# Recognition of a Nucleotidyl Transferase Domain by a Helical Minibinder

The target was a bacterial protein containing a polymerase nucleotidyl transferase domain, and the chain used may be only one domain of it.

Target sequence: MVNRTIPKRIKIQAQSYARYLQDDGLPIEKVFVFGSYAKGTSHKWSDIDVCIISKTFRGKRDPLVFLWRKKRREDTEAMIEPVGFHPKNFVNEDPLVWEIKQNGIELPL

The starting minibinder, 82 residues long: DEEELKEVYIEQVLEIAYKVIPYVMGGPPPDEEDEEMAVKILKMIVEIIEKVKSGKASDKEIKKMIKDLKKLAREFAERRSQ

In silico complex, binder last:
Amino acid sequence: MVNRTIPKRIKIQAQSYARYLQDDGLPIEKVFVFGSYAKGTSHKWSDIDVCIISKTFRGKRDPLVFLWRKKRREDTEAMIEPVGFHPKNFVNEDPLVWEIKQNGIELPL
Amino acid sequence: DEEELKEVYIEQVLEIAYKVIPYVMGGPPPDEEDEEMAVKILKMIVEIIEKVKSGKASDKEIKKMIKDLKKLAREFAERRSQ
Repeated sequence: MVNRTIPKRIKIQAQSYARYLQDDGLPIEKVFVFGSYAKGTSHKWSDIDVCIISKTFRGKRDPLVFLWRKKRREDTEAMIEPVGFHPKNFVNEDPLVWEIKQNGIELPL
Repeated sequence: DEEELKEVYIEQVLEIAYKVIPYVMGGPPPDEEDEEMAVKILKMIVEIIEKVKSGKASDKEIKKMIKDLKKLAREFAERRSQ
């Protein structure tokens, strides 16, 4: 069985970031942790790669700018690395989306 | 938005640089390979910043360069932690 568990602290930190975004007014459909923590290959310096799916991420505004600018000091200290997609752009033609669908772990909000 | 995106890319690169500094400054004296890796990291940082500011590189290209920089910085940190 592929290891699909994420350390509790990492899960809490990713959820804290996502809930903060919700409280700040961002409607979130799905949240994933991906990258090394989701694949079980993490180490001390690993980023917490977080993917945010929101209908507000239409093509006129880059989700990265929005998500990066919303990081609080605690999110930066936790090494949160956010990416975002509109649901229509969460498609396998994007190699990052393919990786998230293969290896990502969806978090409950 | 275009200017904000450039600022975000530059901030990402600088965040990597700040994470690397403790591994240069702390621990045992760097050997020749450590110094080579550190120089390579610095060169990549400069190149990314130049390409971002010039606007000549695509977002895909910049993201790939940042990913490659992260990989090298991770390898350096791992080596310095042994």

The site on the target combined nonpolar side chains (Trp45, Leu64, Val65, Trp68 and Met79) with basic ones (Arg69 and Lys71) and acidic ones (Asp47 and Glu81). The binder met it with its first and third helices. All structures and outcomes described here came from computation, and none was measured in a laboratory. Each trial altered the best design so far, called the reference, and every change was made in the binder.

## 1. Ala73Trp

Ala73, in the binder's third helix, had no steady contact with the target. With tryptophan there, the design was predicted to bind worse. No reliable bound arrangement emerged, so crowding by the large ring is only a possible explanation.

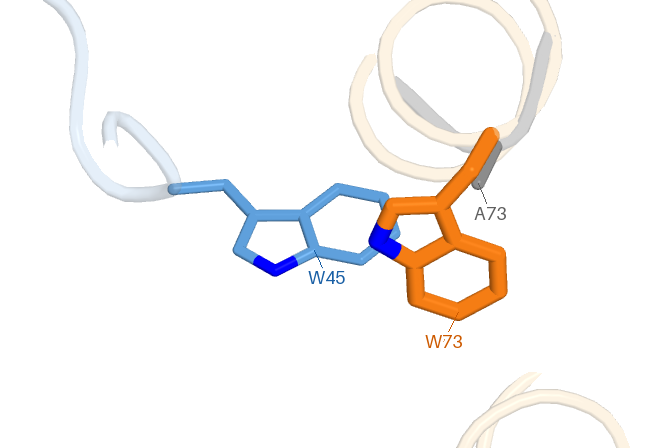
Ala73Trp laid onto the reference pose near target Trp45, with the old side chain gray, the new one orange and the target blue. These views use one predicted model apiece and draw its polar contacts as dashes; the text goes by what most predictions agree on, which may be fewer bonds.

## 2. Glu4Trp/Glu11Arg/Lys70Ile

In the binder's first helix, Glu4 rested on target Val65, while Glu11 hydrogen-bonded to target Trp68 and paired with target Arg69. Lys70, in its third helix, formed salt bridges with target Asp47 and Glu81. Predicted affinity fell, and the binder could not be placed with confidence. Lost charge pairs may have contributed, but the three changes could not be judged separately.

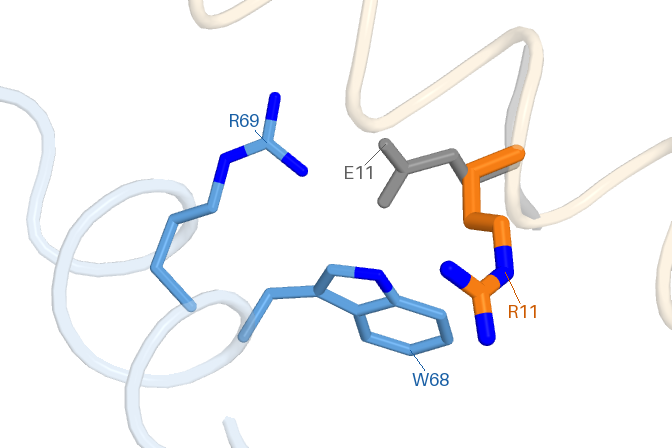
Glu11Arg laid onto the reference pose, with target Trp68 and Arg69.

## 3. Glu7Gln/Glu11Phe/Lys70Thr

Binder Glu7 and Glu11 both paired with target Arg69, and binder Lys70 with target Asp47 and Glu81. The combination was disfavored by the calculation, which left the complex poorly defined. All three replacements were neutral, suggesting that the design gave up too much charge complementarity.

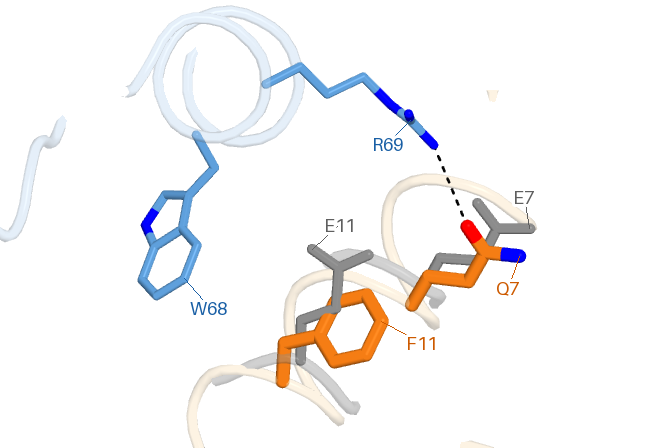
Glu11Phe and Glu7Gln, with target Trp68 and Arg69.

## 4. Asp1Ser/Leu5Val/Arg74Lys

At the binder's amino terminus, Asp1 grazed target Arg61 and Leu5 lay against target Val65. Arg74, in its third helix, leaned on target His43 and hydrogen-bonded to it. The variant was predicted to bind better and became the reference.

Ser1 made no lasting contact, Val5 still met target Val65, and Lys74 only brushed target Trp45 and Asp47. Binder Tyr9 newly reached target Leu64. A small resettling of the helices may have helped, although the contacts offered no clear explanation.

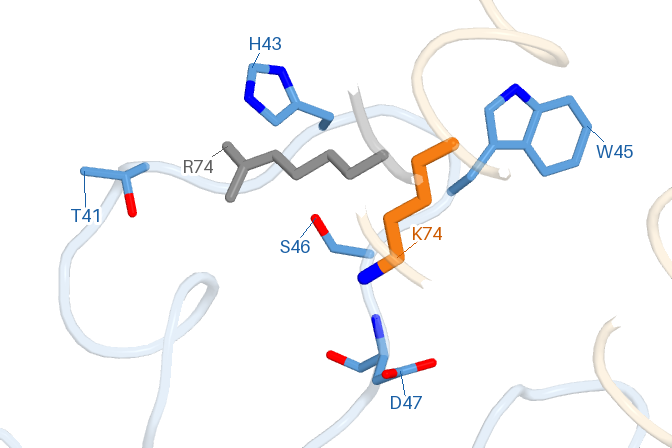
Arg74Lys, with target His43, Trp45, Asp47 and their neighbors.

## 5. Glu4Met/Gln12Val/Ala77Met

Glu4 and Gln12, in the binder's first helix, touched target Val65 and Trp68 respectively, while Ala77 in the third had no steady partner. The changes were expected to reduce affinity and yielded no dependable pose. Valine is short and a poor helix former, so it may have served Trp68 less well than glutamine, but its effect was not isolated.

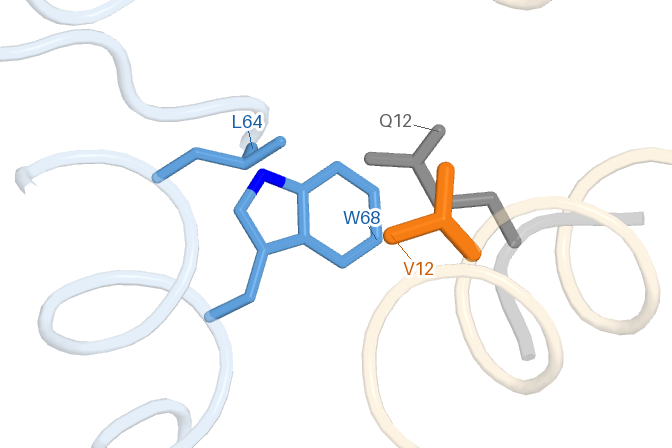
Gln12Val, with target Leu64 and Trp68.

## 6. Glu7Gln/Lys19Arg/Glu78Lys

Along the binder's first helix, Glu7 paired with target Arg69 and Lys19 lay on target Met79. Glu78, in the third, skimmed target His43. Predicted affinity was essentially unchanged, and the reference was kept.

Arg19 contacted target Trp45 and Met79, formed salt bridges with target Asp47 and Glu81, and hydrogen-bonded to the backbone of target Thr76. However, Gln7 could not keep the salt bridge, and binder Glu11 lost its packing against target Trp68. The gains and losses may have cancelled.

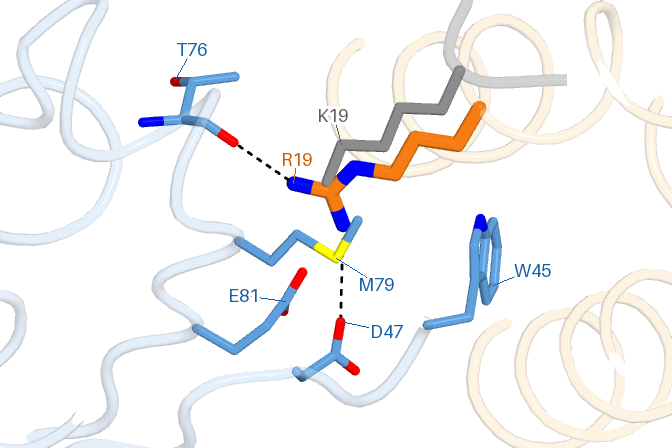
Lys19Arg, with target Trp45, Asp47, Thr76, Met79 and Glu81.

## 7. Lys70Leu

Binder Lys70 bridged the carboxylates of target Asp47 and Glu81. With leucine in its place, predicted affinity fell sharply and the binding mode became uncertain. Leucine offers hydrocarbon bulk without a charge, so this single change implied that the two acids needed a cationic partner. The same loss may have contributed in trials 2 and 3.

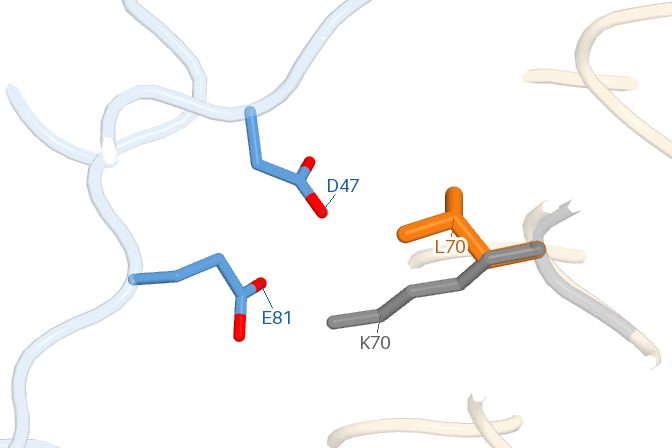
Lys70Leu laid onto the reference pose, with target Asp47 and Glu81.

## 8. Val5Ala/Lys19Ile/Glu78Asn

Binder Val5 touched target Val65, Lys19 rested on target Met79, and Glu78 scarcely reached target His43. The set was computed to be unfavorable. Without a trustworthy pose the cause remained open, though reduced packing at position 5 and a β-branched residue within the helix at position 19 were both candidates.

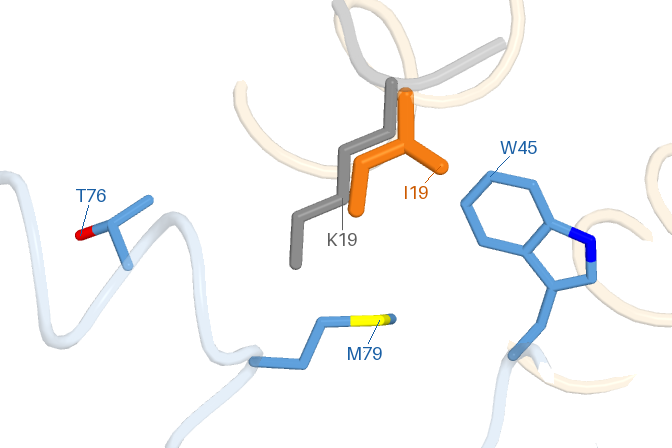
Lys19Ile, with target Trp45, Thr76 and Met79.

## 9. Gln12Met/Tyr23Phe/Ala77Met

In the binder's first helix, Gln12 lay against target Trp68 and Tyr23 against target Trp45. Ala77 still lacked a steady partner. The variant was predicted to bind about as well as the reference and was not carried forward.

Met12 spanned target Leu64 and Trp68, Phe23 stayed on target Trp45, and Met77 found no lasting contact. Binder Lys63 gained a salt bridge with target Asp62, while binder Tyr9 left target Leu64. Preserved packing on both tryptophans may explain the even result.

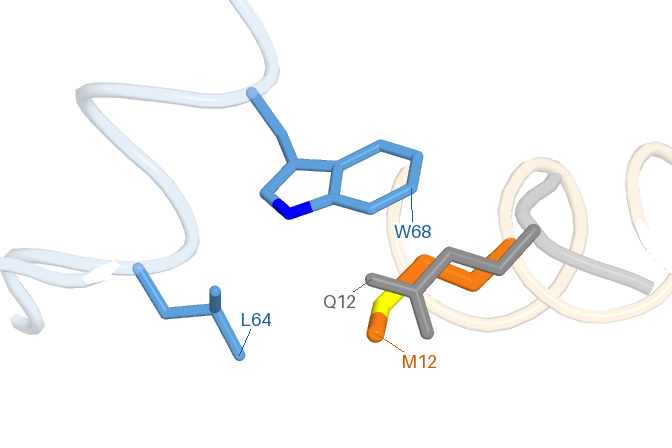
Gln12Met, with target Leu64 and Trp68.

## 10. Glu11Arg

Binder Glu11 packed against target Trp68, hydrogen-bonded to it and formed a salt bridge with target Arg69. Reversing the charge was favored by the calculation, and Arg11 entered the reference.

The arginine stayed against Trp68 and hydrogen-bonded to the target backbone at Trp68 and Lys71. Binder Glu4 now paired with target Arg69, while binder Glu15 gained a hydrogen bond to target Thr76 and no longer sat near the like charge of target Glu81. The long hydrogen-bond donor probably suited the backbone carbonyls, with other acids satisfying Arg69. The same change had been part of the disfavored trial 2, where its companions probably masked its value.

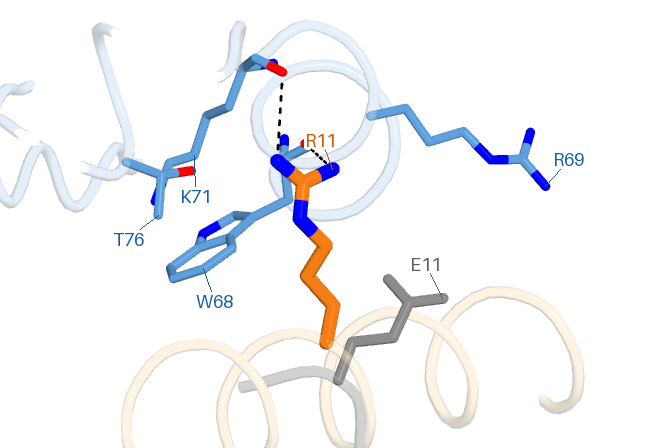
Glu11Arg, with target Trp68, Arg69, Lys71 and Thr76.

## 11. Glu7Gln/Val8Tyr/Lys19Val

Val8, in the binder's first helix, nestled among target Leu64, Val65 and Trp68. Binder Glu7 paired with target Arg69, and Lys19 now touched target Trp45, Met79 and Asp47. The variant was predicted to bind much worse and had no well-defined position on the target. Tyrosine may have been too large for the space around position 8, though two salt bridges were removed as well.

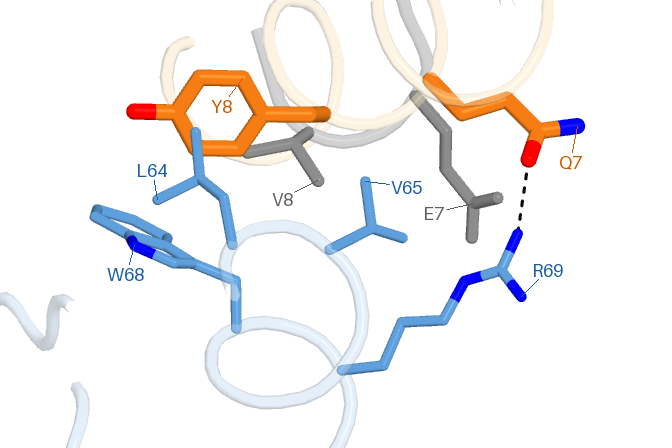
Val8Tyr and Glu7Gln, with target Leu64, Val65, Trp68 and Arg69.

## 12. Val8Met

Here binder Val8, the partner of target Leu64, Val65 and Trp68, was changed alone. Methionine was expected to reduce affinity, and no convincing complex was obtained. Since both residues are nonpolar, this patch probably selected for compact shape as well as hydrophobicity.

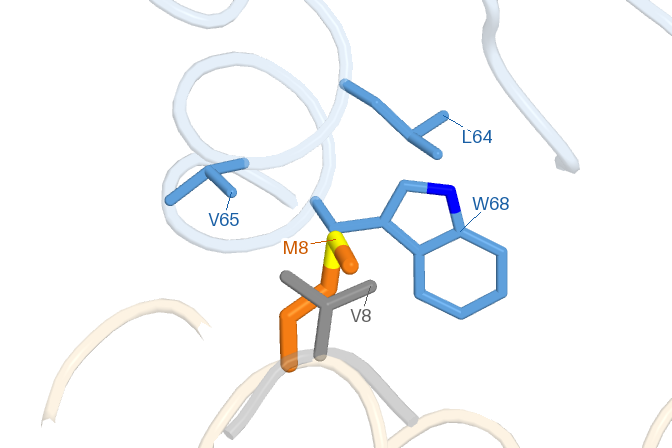
Val8Met, with target Leu64, Val65 and Trp68.

## 13. Glu15Asp/Lys19Leu/Ile21Leu

All three positions lay in the binder's first helix. Glu15 engaged target Lys71 and Thr76, Lys19 touched target Trp45 and Met79 while pairing with Asp47, and Ile21 had no regular target contact. Predicted affinity rose substantially, and all three changes were carried forward.

Asp15 kept the salt bridge and hydrogen bond with a shorter side chain, Leu19 lay on target Met79, and Leu21 remained out of contact. Binder Tyr18 gained packing on target Arg73, and binder Glu78 met target Trp45 as Ala73 left it. A less flexible acid and a nonpolar partner for methionine are plausible reasons, but neither was tested alone.

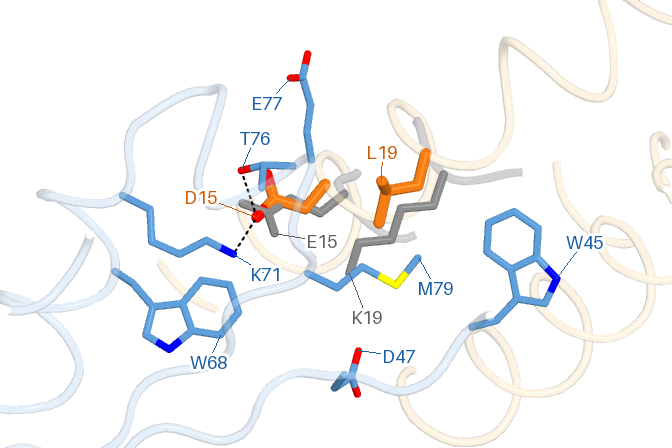
Lys19Leu and Glu15Asp, with target residues including Trp45, Asp47, Lys71, Thr76 and Met79.

## 14. Glu2Ile/Leu19Ala/Ala77Leu

Binder Glu2, early in the first helix, grazed target Arg61. Leu19 covered target Met79, and Ala77 by now touched target Trp45. The calculation disfavored the combination.

Leu77 packed against target Trp45 and made a backbone hydrogen bond with it, and binder Ser81 also engaged that residue. Neither Ile2 nor Ala19 held a contact, however, and binder Tyr18 and Glu78 lost their packing on target Arg73 and Trp45 respectively. Uncovering Met79, together with these losses, may have outweighed the gains.

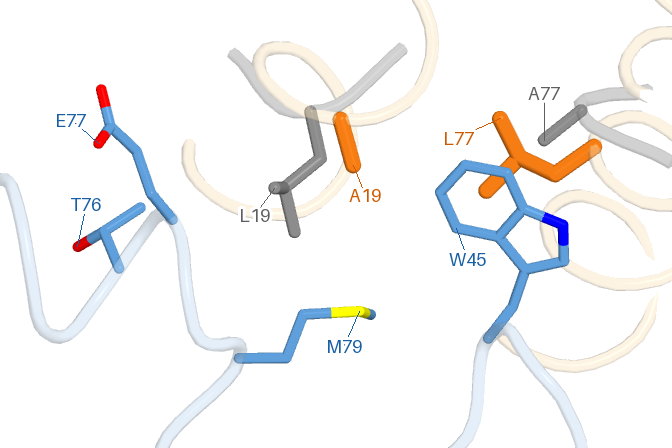
Ala77Leu and Leu19Ala, with target Trp45, Thr76, Glu77 and Met79.

## 15. Tyr18Gln

Binder Tyr18 lay across target Arg73 and Glu77 and hydrogen-bonded to the latter. Predicted affinity fell with glutamine, which made only glancing contact with target Arg73, Thr76 and Glu77. The broad ring probably supplied a packing surface and a reach that the amide could not match.

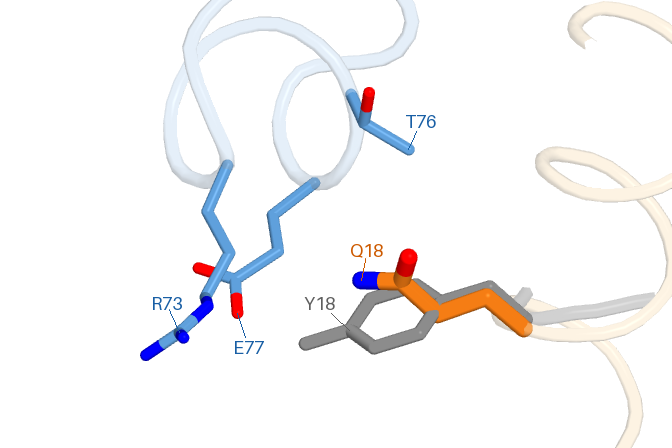
Tyr18Gln, with target Arg73, Thr76 and Glu77.

## 16. Arg11Lys/Tyr18Glu/Tyr23Asp

Binder Arg11 hydrogen-bonded to target Thr76 and to the backbone of target Trp68 and Lys71. Tyr18 rested on target Arg73 and Glu77, and Tyr23 on target Trp45. The changes were computed to be strongly unfavorable, leaving no reliable structure to inspect. Lysine's more limited hydrogen bonding, the removal of two rings, and an acid placed near target Glu77 could each have contributed.

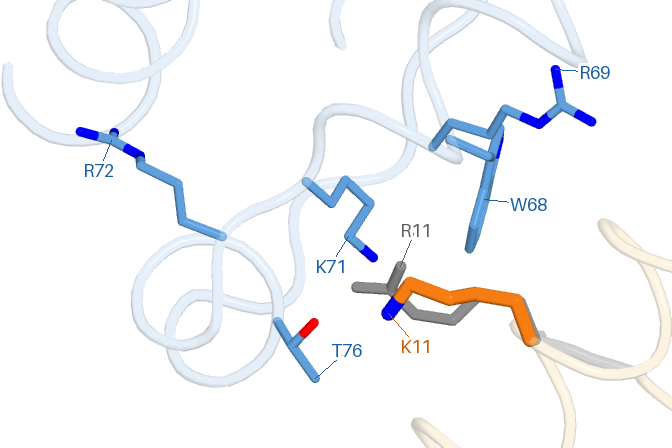
Arg11Lys, with target Trp68, Arg69, Lys71, Arg72 and Thr76.

## 17. Gln12Arg

Binder Gln12 leaned on target Trp68. The arginine variant was predicted to bind worse, although it kept that contact and added a salt bridge with target Glu81. Binder Glu78 lost its packing on target Trp45, but the contacts did not clearly account for the result.

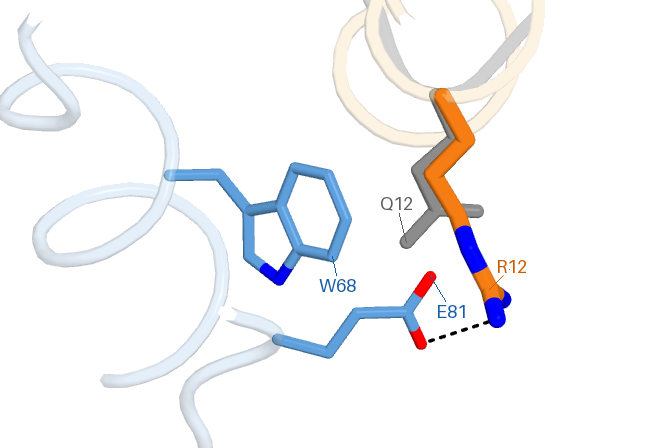
Gln12Arg, with target Trp68 and Glu81.

## 18. Ala77Met

Binder Ala77 lay against target Trp45. Methionine was expected to enhance affinity and was kept. Met77 packed on the same tryptophan, binder Glu78 gained a hydrogen bond to it, and binder Lys74 left target His43 and paired with target Asp47.

The longer, flexible side chain probably covered more of the indole ring. Trials 5 and 9 had included this change without an overall gain, but alongside other changes and at a stage when position 77 had no steady target contact.

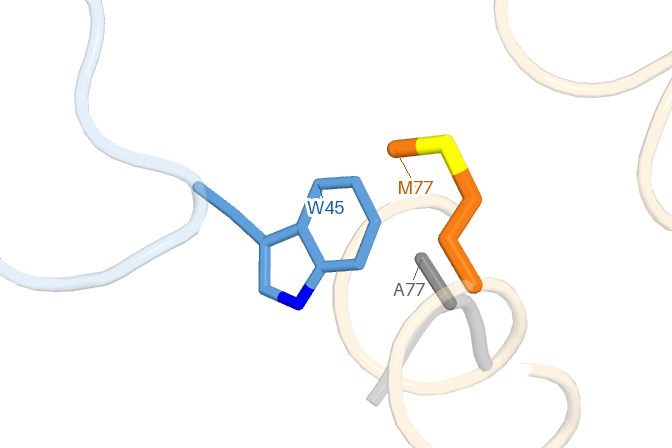
Ala77Met, with target Trp45.

## The resulting design

The best design was that of trial 18, which was predicted to bind much better than the start. It carried Asp1Ser/Leu5Val/Glu11Arg/Glu15Asp/Lys19Leu/Ile21Leu/Arg74Lys/Ala77Met.

Final sequence: SEEEVKEVYIRQVLDIAYLVLPYVMGGPPPDEEDEEMAVKILKMIVEIIEKVKSGKASDKEIKKMIKDLKKLAKEFMERRSQ

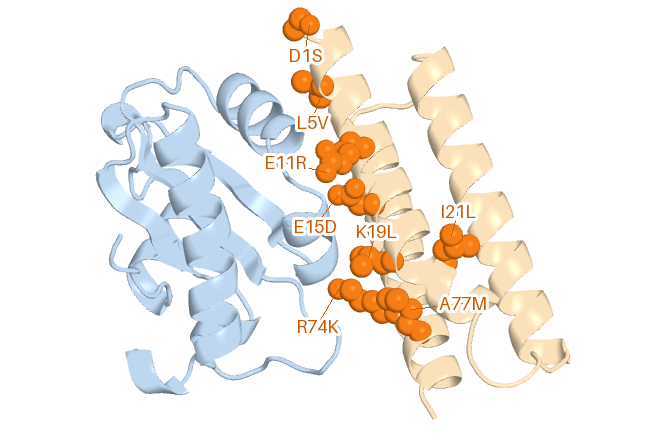
The whole final complex, with the target pale blue, the binder pale orange and the side chains that differ from the start as orange spheres.

## What the target wants from a binder

Along the binder's first helix, the predictions favored a compact valine at position 8 against target Leu64, Val65 and Trp68, an arginine at 11 donating hydrogen bonds to the target backbone, and a tyrosine at 18 across target Arg73 and Glu77. They also favored, as part of a group, aspartate at 15 for target Lys71 and Thr76 and leucine at 19 for target Met79. The best design retained acids at 4 and 7 beside target Arg69 and an aromatic ring at 23 on target Trp45, although none was tested alone.

Along the third helix, the predictions strongly favored keeping the positive charge at 70 for target Asp47 and Glu81. They preferred methionine to alanine at 77 against target Trp45, which binder Lys74 and Glu78 also engaged.

The changes to avoid, by these predictions, were removing the charge at 70, enlarging residue 8, giving up the ring at 18, and placing tryptophan at 73 or arginine at 12. Alanine and β-branched residues at 19 appeared only in disfavored combinations. An added salt bridge did not by itself ensure higher predicted affinity.